Designing a minibinder against a nitroreductase family deazaflavin-dependent oxidoreductase

Target sequence: MSPEQPTPRKPPSQIPSDMNAFNRKVIDDFRANRGHLTGPLAGRTLMLLTTTGAKSGKERIAVLGFGKDGDRYVVIASGNGAPSHPAWYLNLQARPIATVEVGPDKFKARARTARPEERDALKRLVPYIEQQQTLTKREIPIVVLER

Starting binder: DNDDDVTLLAIMYLGDDTIIIFIKGDYVYFVAIDKDGKPKVYPVPRSDFTKEELEDIASSRLSQ

Predicted complex (target, then binder):
């Protein structure tokens, strides 16, 4: 018995127009299917991370790969390999509380940046950081999220 | 007619996947390449996007 795959459609999205359309489509797909993505990302396990802008008060939703270590989730602030930190990471530096969605679960988590001595161990949970680090001279932060 | 032209909109990295987004003809193509290099290709009608949405996707590439 296969779930019906949603087709692309006009979403009733709460995402502001300044988020890119790809992220909006992934978020709508994620929520409509309890985290079971369709289309090009079918079979992937991804996280939605909602942070709040320190200046604007505006929520941002990031679509992220993640690693898991017990009750902790581990993400990287790659920003697509950009030379600057992504806005969601800056939001967490100012306000370290986020809403996490993984599969059907939705919960609040406290965020912190991994300390230098933690990075080697945490990279094993998010090994794709190695390739993405080649895209930028900025040291990509590893972020730990605890519910 | 520009059906043979390809316009790259973005290359994105999402966990172990590389996502390539481009326009060809009446479609926006989303190509997800996994860690083993295996692609999945999903065409979406270009009409599902406004011009502003396509420019927004592309601007993430240009702001780098």
């Amino acid at each position: 018995m296969s779930p019906e795959q949603p087709t692309p459609r006009k979403p009733p999205s709460q995402i502001p127009s300044d988020m890119n359309a790809f992220n909006r489509k992934v978020i709508d797909d994620f929520r409509a299917n309890r985290g079971h993505l369709t289309g090009p990302l079918a079979g992937r396990t991804l996280m939605l991370l909602t942070t709040t802008g320190a200046k604007s008060g505006k929520e941002r939703i990031a679509v992220l790969g993640f690693g898991k270590d017990g009750d902790r989730y581990v993400v990287i602030a790659s920003g697509n390999g950009a030379p600057s930190h992504p806005a969601w990471y800056l939001n967490l530096q100012a306000r370290p509380i986020a809403t996490v969605e993984v599969g059907p679960d939705k919960f609040k988590a406290r965020a912190r940046t991994a300390r230098p001595e933690e990075r080697d161990a945490l990279k094993r949970l998010v090994p794709y950081i190695e390739q993405q680090q080649t895209l930028t001279k900025r040291e990509i932060p590893i972020v730990v999220l605890e519910r | 007619d520009n059906d043979d032209d390809v316009t790259l909109l973005a290359i994105m990295y999402l966990g172990d996947d590389t996502i390539i987004i481009f326009i060809k003809g009446d479609y926006v193509y989303f190509v997800a390449i996994d860690k083993d290099g295996k692609p999945k290709v999903y065409p979406v009608p270009r009409s599902d996007f406004t011009k502003e949405e396509l420019e927004d996707i592309a601007s993430s590439r240009l702001s780098q």

All structures and effects described here were computed rather than measured.

The A32->Q + E53->G mutant's predicted binding fell far below that of the starting binder, the initial reference. Binder A32, in the third strand, had rested on target P40, and helical E53 on target A21. No reliable complex emerged. Crowding by glutamine or loosening of the helix by glycine could have been responsible.

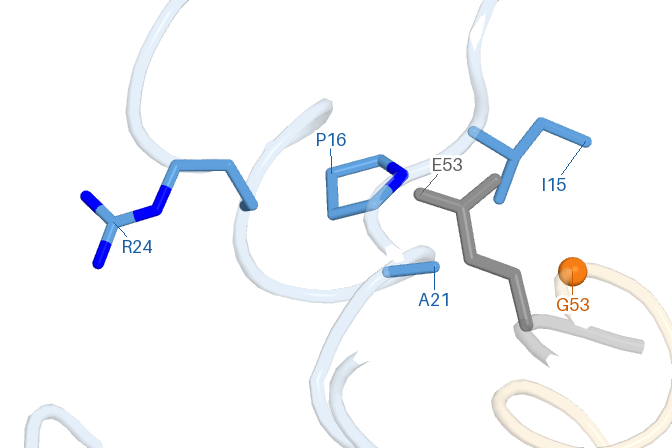
E53->G near target I15, P16, A21 and R24, with the old side chain gray, the new one orange and target residues blue. The close-ups each come from a single predicted structure, whose polar contacts are dashed; a bond that most other predictions lack is treated as absent in the text.

The D16->N + I19->H change seemed to hurt predicted binding badly. Binder loop residue D16 had touched target Y128, and I19, in the second strand, had covered target F22. The mutant could not be placed confidently, perhaps because of the lost charge or because polar histidine suited that hydrophobic spot poorly.

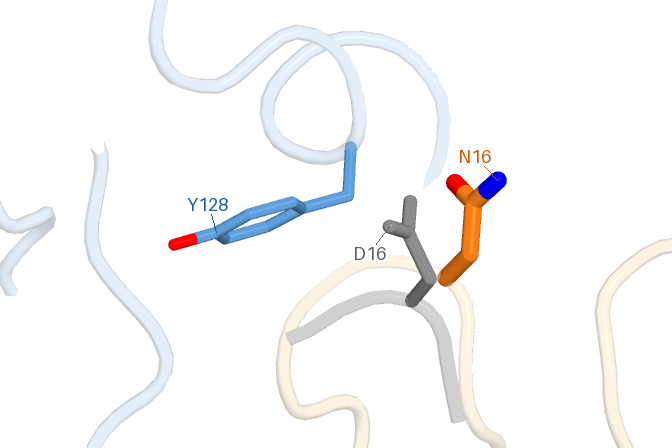
D16->N beside target Y128, overlaid on the earlier pose.

Adding D17->E was expected to weaken binding. In the second strand, glutamate still touched target R44 but lacked aspartate's salt bridge to it, and binder A32 left target P40. The charge was unchanged, so side-chain length probably mattered.

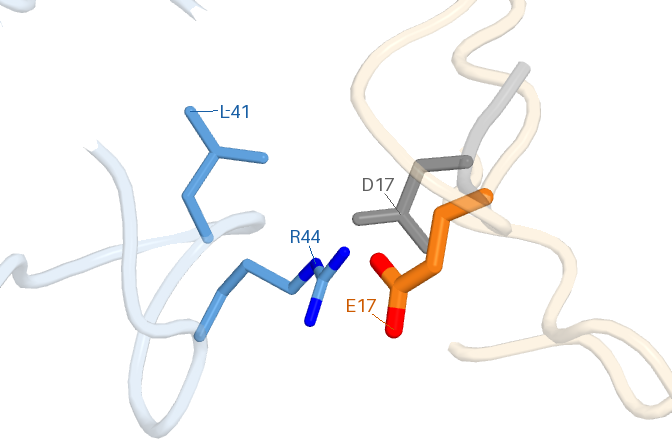
D17->E with target L41 and R44.

The D56->R mutant greatly underperformed the reference in predicted binding. Helical D56 had lain against target N20, and with arginine no dependable pose was found. A long, positive side chain apparently fitted poorly here.

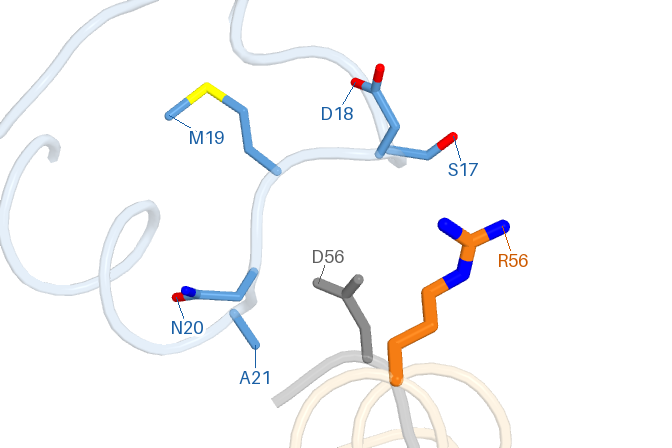
D56->R by target S17 through A21, overlaid on the earlier pose.

The A32->S + E53->L change seemed to make little difference to modelled binding. Serine traded contact with target P40 for a hydrogen bond to R44, while leucine reached target F22 as well as A21. The binder shifted, pulling its I19 and I21 off F22, so gains and losses may have cancelled. The reference was retained.

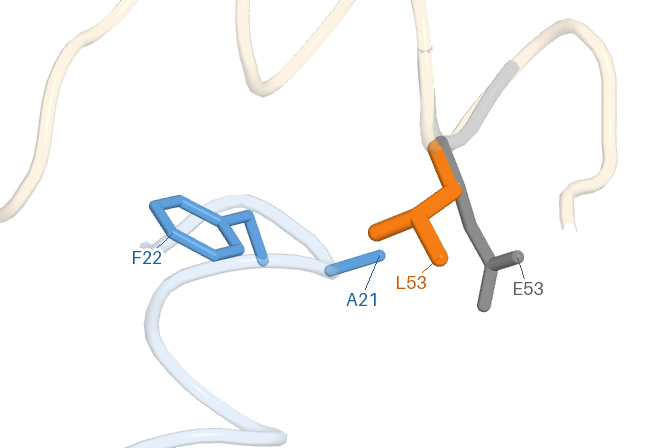
E53->L with target A21 and F22, the old binder overlaid on the new pose.

Introducing D34->I was predicted to weaken binding. This third-strand aspartate had only grazed target R44, whereas isoleucine pressed against it. The added packing did not explain the decline, though removing a negative charge near arginine might have.

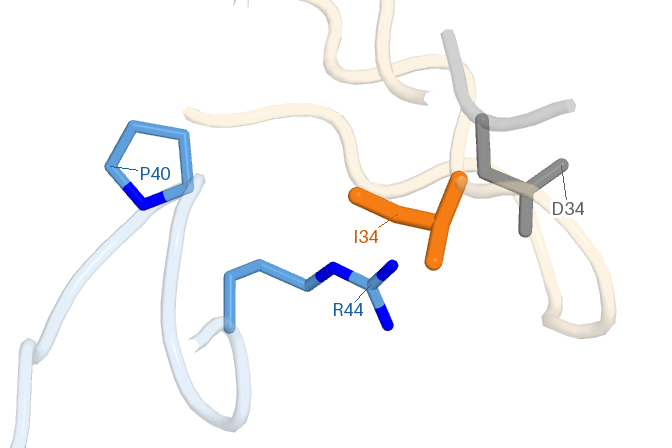
D34->I with target P40 and R44.

The L14->Y mutant outperformed the reference in predicted binding and replaced it. In the first strand, leucine had nestled among target L41, L46, V63 and L64. Tyrosine kept the first three, added F22 and hydrogen-bonded to N23, suggesting that its ring suited the hydrophobic patch and its hydroxyl the polar rim. The pose also shifted, bringing binder I19 onto target P40 and L41 and easing binder K40 away from the like-charged target R44.

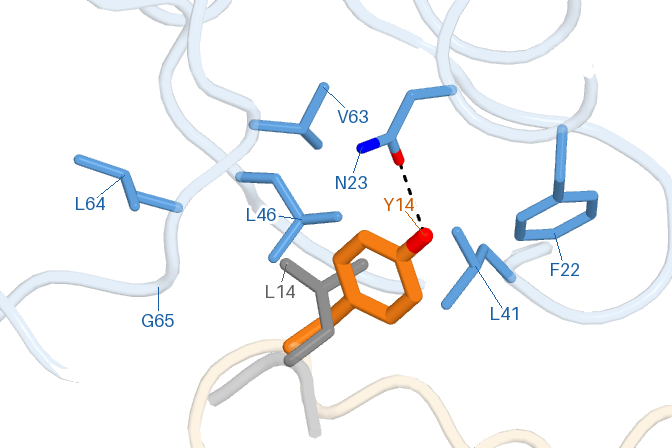
L14->Y among target F22, N23, L41, L46, V63, L64 and G65.

The M12->I + F49->H change appeared to damage computed binding severely. First-strand M12 had been brushing target N20, N23 and N80, and loop residue F49 had leaned on target K25. With no credible complex to inspect, neither substitution could be singled out.

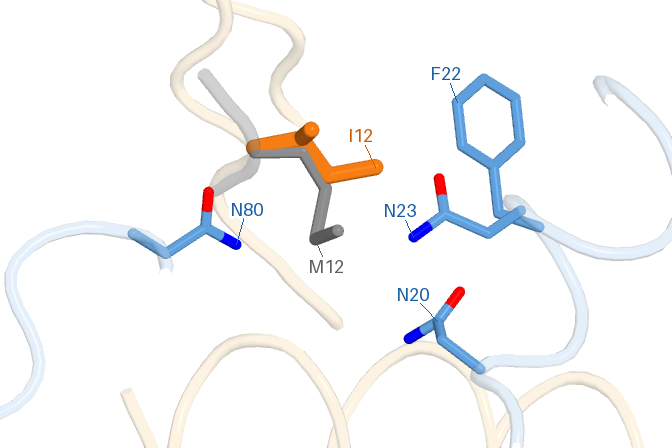
M12->I near target N20, F22, N23 and N80, overlaid on the earlier pose.

Adding I21->A + F49->N was expected to make binding weaker. Shortening second-strand I21 removed its contact with target F22. Asparagine gave up phenylalanine's packing on target K25 and hydrogen-bonded to N20 in a different binding pose. One polar bond probably could not replace two nonpolar contacts.

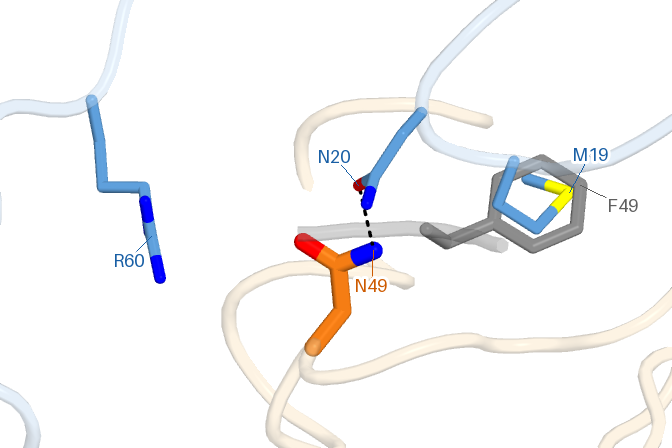
F49->N with target M19, N20 and R60, the old binder overlaid on the new pose.

The I11->F mutant's modelled binding fell short of the reference. This first-strand position went from skimming target N80 to forming a backbone hydrogen bond with it. However, the binder shifted, its I19 left target P40, and its D56 exchanged a salt bridge with target R24 for a hydrogen bond to the A21 backbone. The cost of the larger side chain therefore seemed indirect.

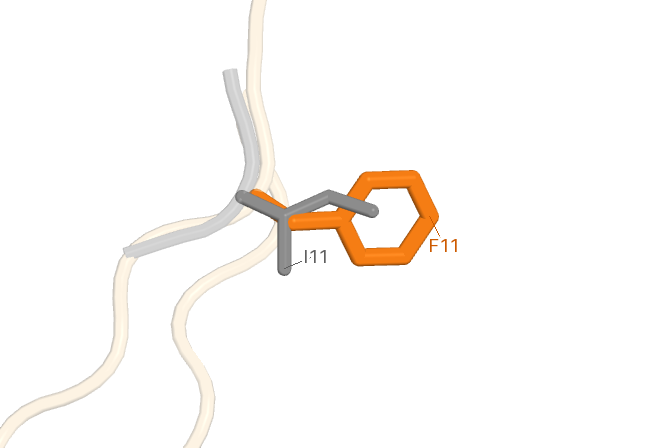
I11->F, with no target residue close enough to be drawn.

The Y14->H + I19->L + Y42->R change seemed to hurt predicted binding sharply, leaving no trustworthy pose. It disturbed three packing positions at once: Y14 in the hydrophobic patch, I19 on target F22, P40 and L41, and fourth-strand Y42 on target G39 and P40. Their individual effects could not be separated.

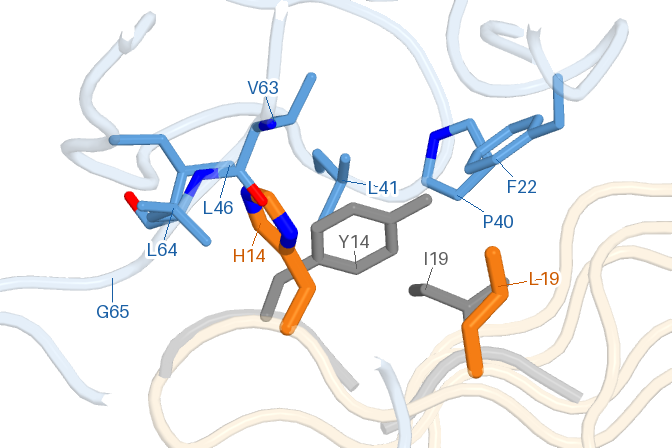
Y14->H + I19->L near target F22, P40, L41, L46 and V63, overlaid on the earlier pose.

Introducing M12->Q + F30->I was predicted to tighten binding, and this mutant became the reference. Glutamine hydrogen-bonded to target N20, which methionine had scarcely reached, plausibly because amides pair well with one another. In the third strand, isoleucine preserved phenylalanine's contacts with target F22 and P40. Binder I57 also gained target N20, while I19 lost P40. Either substitution could have supplied the benefit.

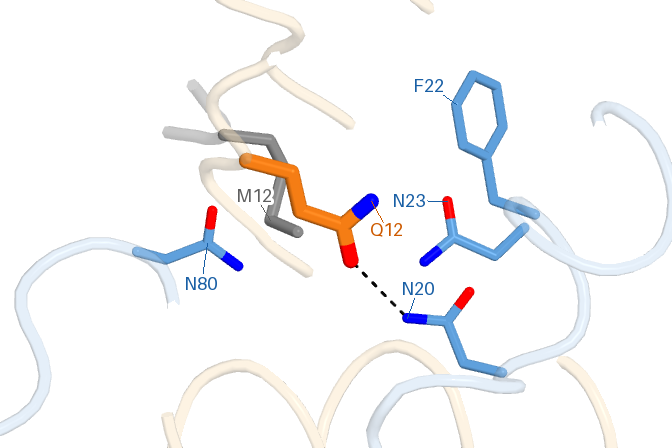
M12->Q with target N20, F22, N23 and N80.

The Y14->I + A32->V + F49->Y mutant surpassed the reference in computed binding and was carried forward. Isoleucine kept only target L46 and V63, but valine extended from target P40 to L41, and tyrosine spanned target A21 and K25. In the shifted pose, binder Q12 hydrogen-bonded to target N23, formerly Y14's partner. The three substitutions may have shared out the interface better, though none was tested alone.

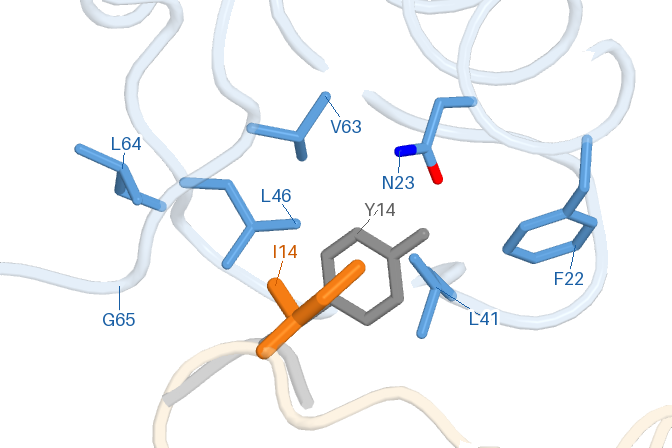
Y14->I among target F22, N23, L41, L46, V63, L64 and G65.

The L62->G change seemed to do essentially nothing to predicted binding and was not kept. Helical L62 had made no consistent target contact, which probably explained the tolerance. Glycine only skimmed target A82, while binder Q64 picked up target G79.

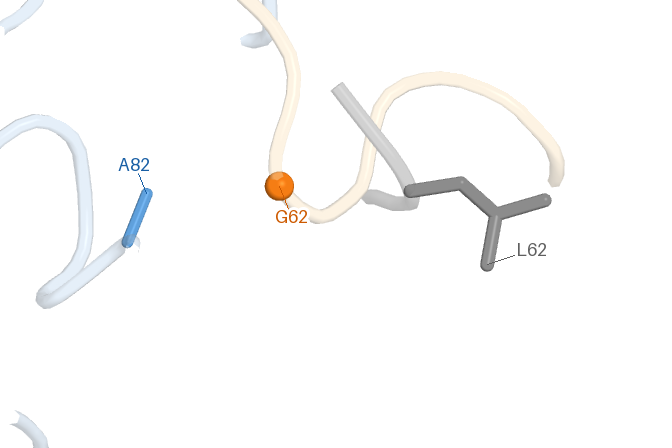
L62->G beside target A82.

Adding Q12->T + Y49->E was expected to make binding much weaker, and no convincing complex formed. Threonine may have been too short to bridge target N20 and N23 as glutamine had. Glutamate, although opposite in charge to target K25, lacked the ring that had covered it and A21.

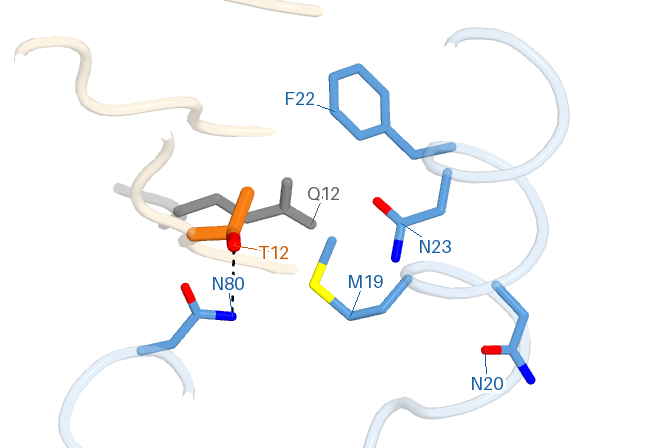
Q12->T near target M19, N20, F22, N23 and N80, overlaid on the earlier pose.

The G15->L + D16->Y + S60->Y mutant trailed the reference in predicted binding. In the loop, leucine reached target R44, L46, G65 and Y128, where glycine had made only glancing contact, and Y16 added target P127 to Y128. Both formed backbone hydrogen bonds, to target Q132 and Q131 respectively. Helical Y60 touched target S17 and N20 but lost serine's hydrogen bond to N20. The bulk may have displaced the binder, whose I14, V32 and D56 lost target V63, L41 and N20 respectively.

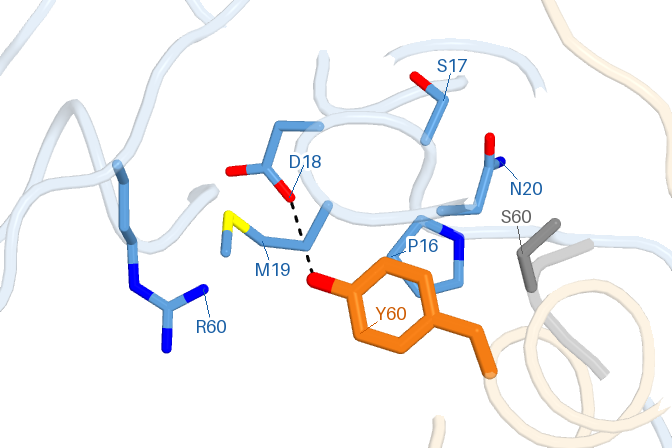
S60->Y with target P16 through N20 and R60.

The best design combined M12->Q + L14->I + F30->I + A32->V + F49->Y and was predicted, with a confidently modelled interface, to bind far better than the starting binder.

Final binder: DNDDDVTLLAIQYIGDDTIIIFIKGDYVYIVVIDKDGKPKVYPVPRSDYTKEELEDIASSRLSQ

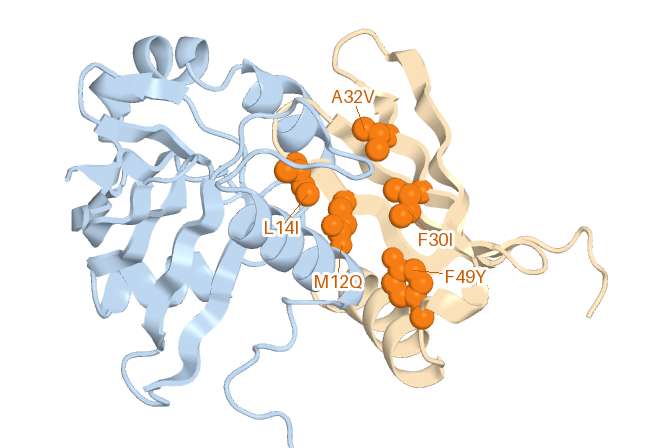
The final complex, with the target pale blue, the binder pale orange and side chains that differ from the start as orange spheres.

The predictions favored hydrophobic side chains at binder positions 14, 19, 21, 30 and 32, covering target F22, P40, L41, L46 and V63. Tyrosines completed the packing: binder Y13 on target N80, Q132 and L135, Y42 on P40, and Y49 on A21 and K25. Around this core, the preferred design used glutamine at 12 for target N20 and N23, serine at 60 for N20, and aspartates at 17 and 56 for target R44 and R24.

The predictions disfavored lengthening binder D17, replacing D34 with isoleucine, putting arginine at 56 and enlarging I11 to phenylalanine. Histidine, asparagine or glutamate at 49 and added bulk at 15, 16 and 60 also fared poorly, though only in combinations. Overall, they favored well-fitted packing and polar groups of the proper reach over simply adding contacts.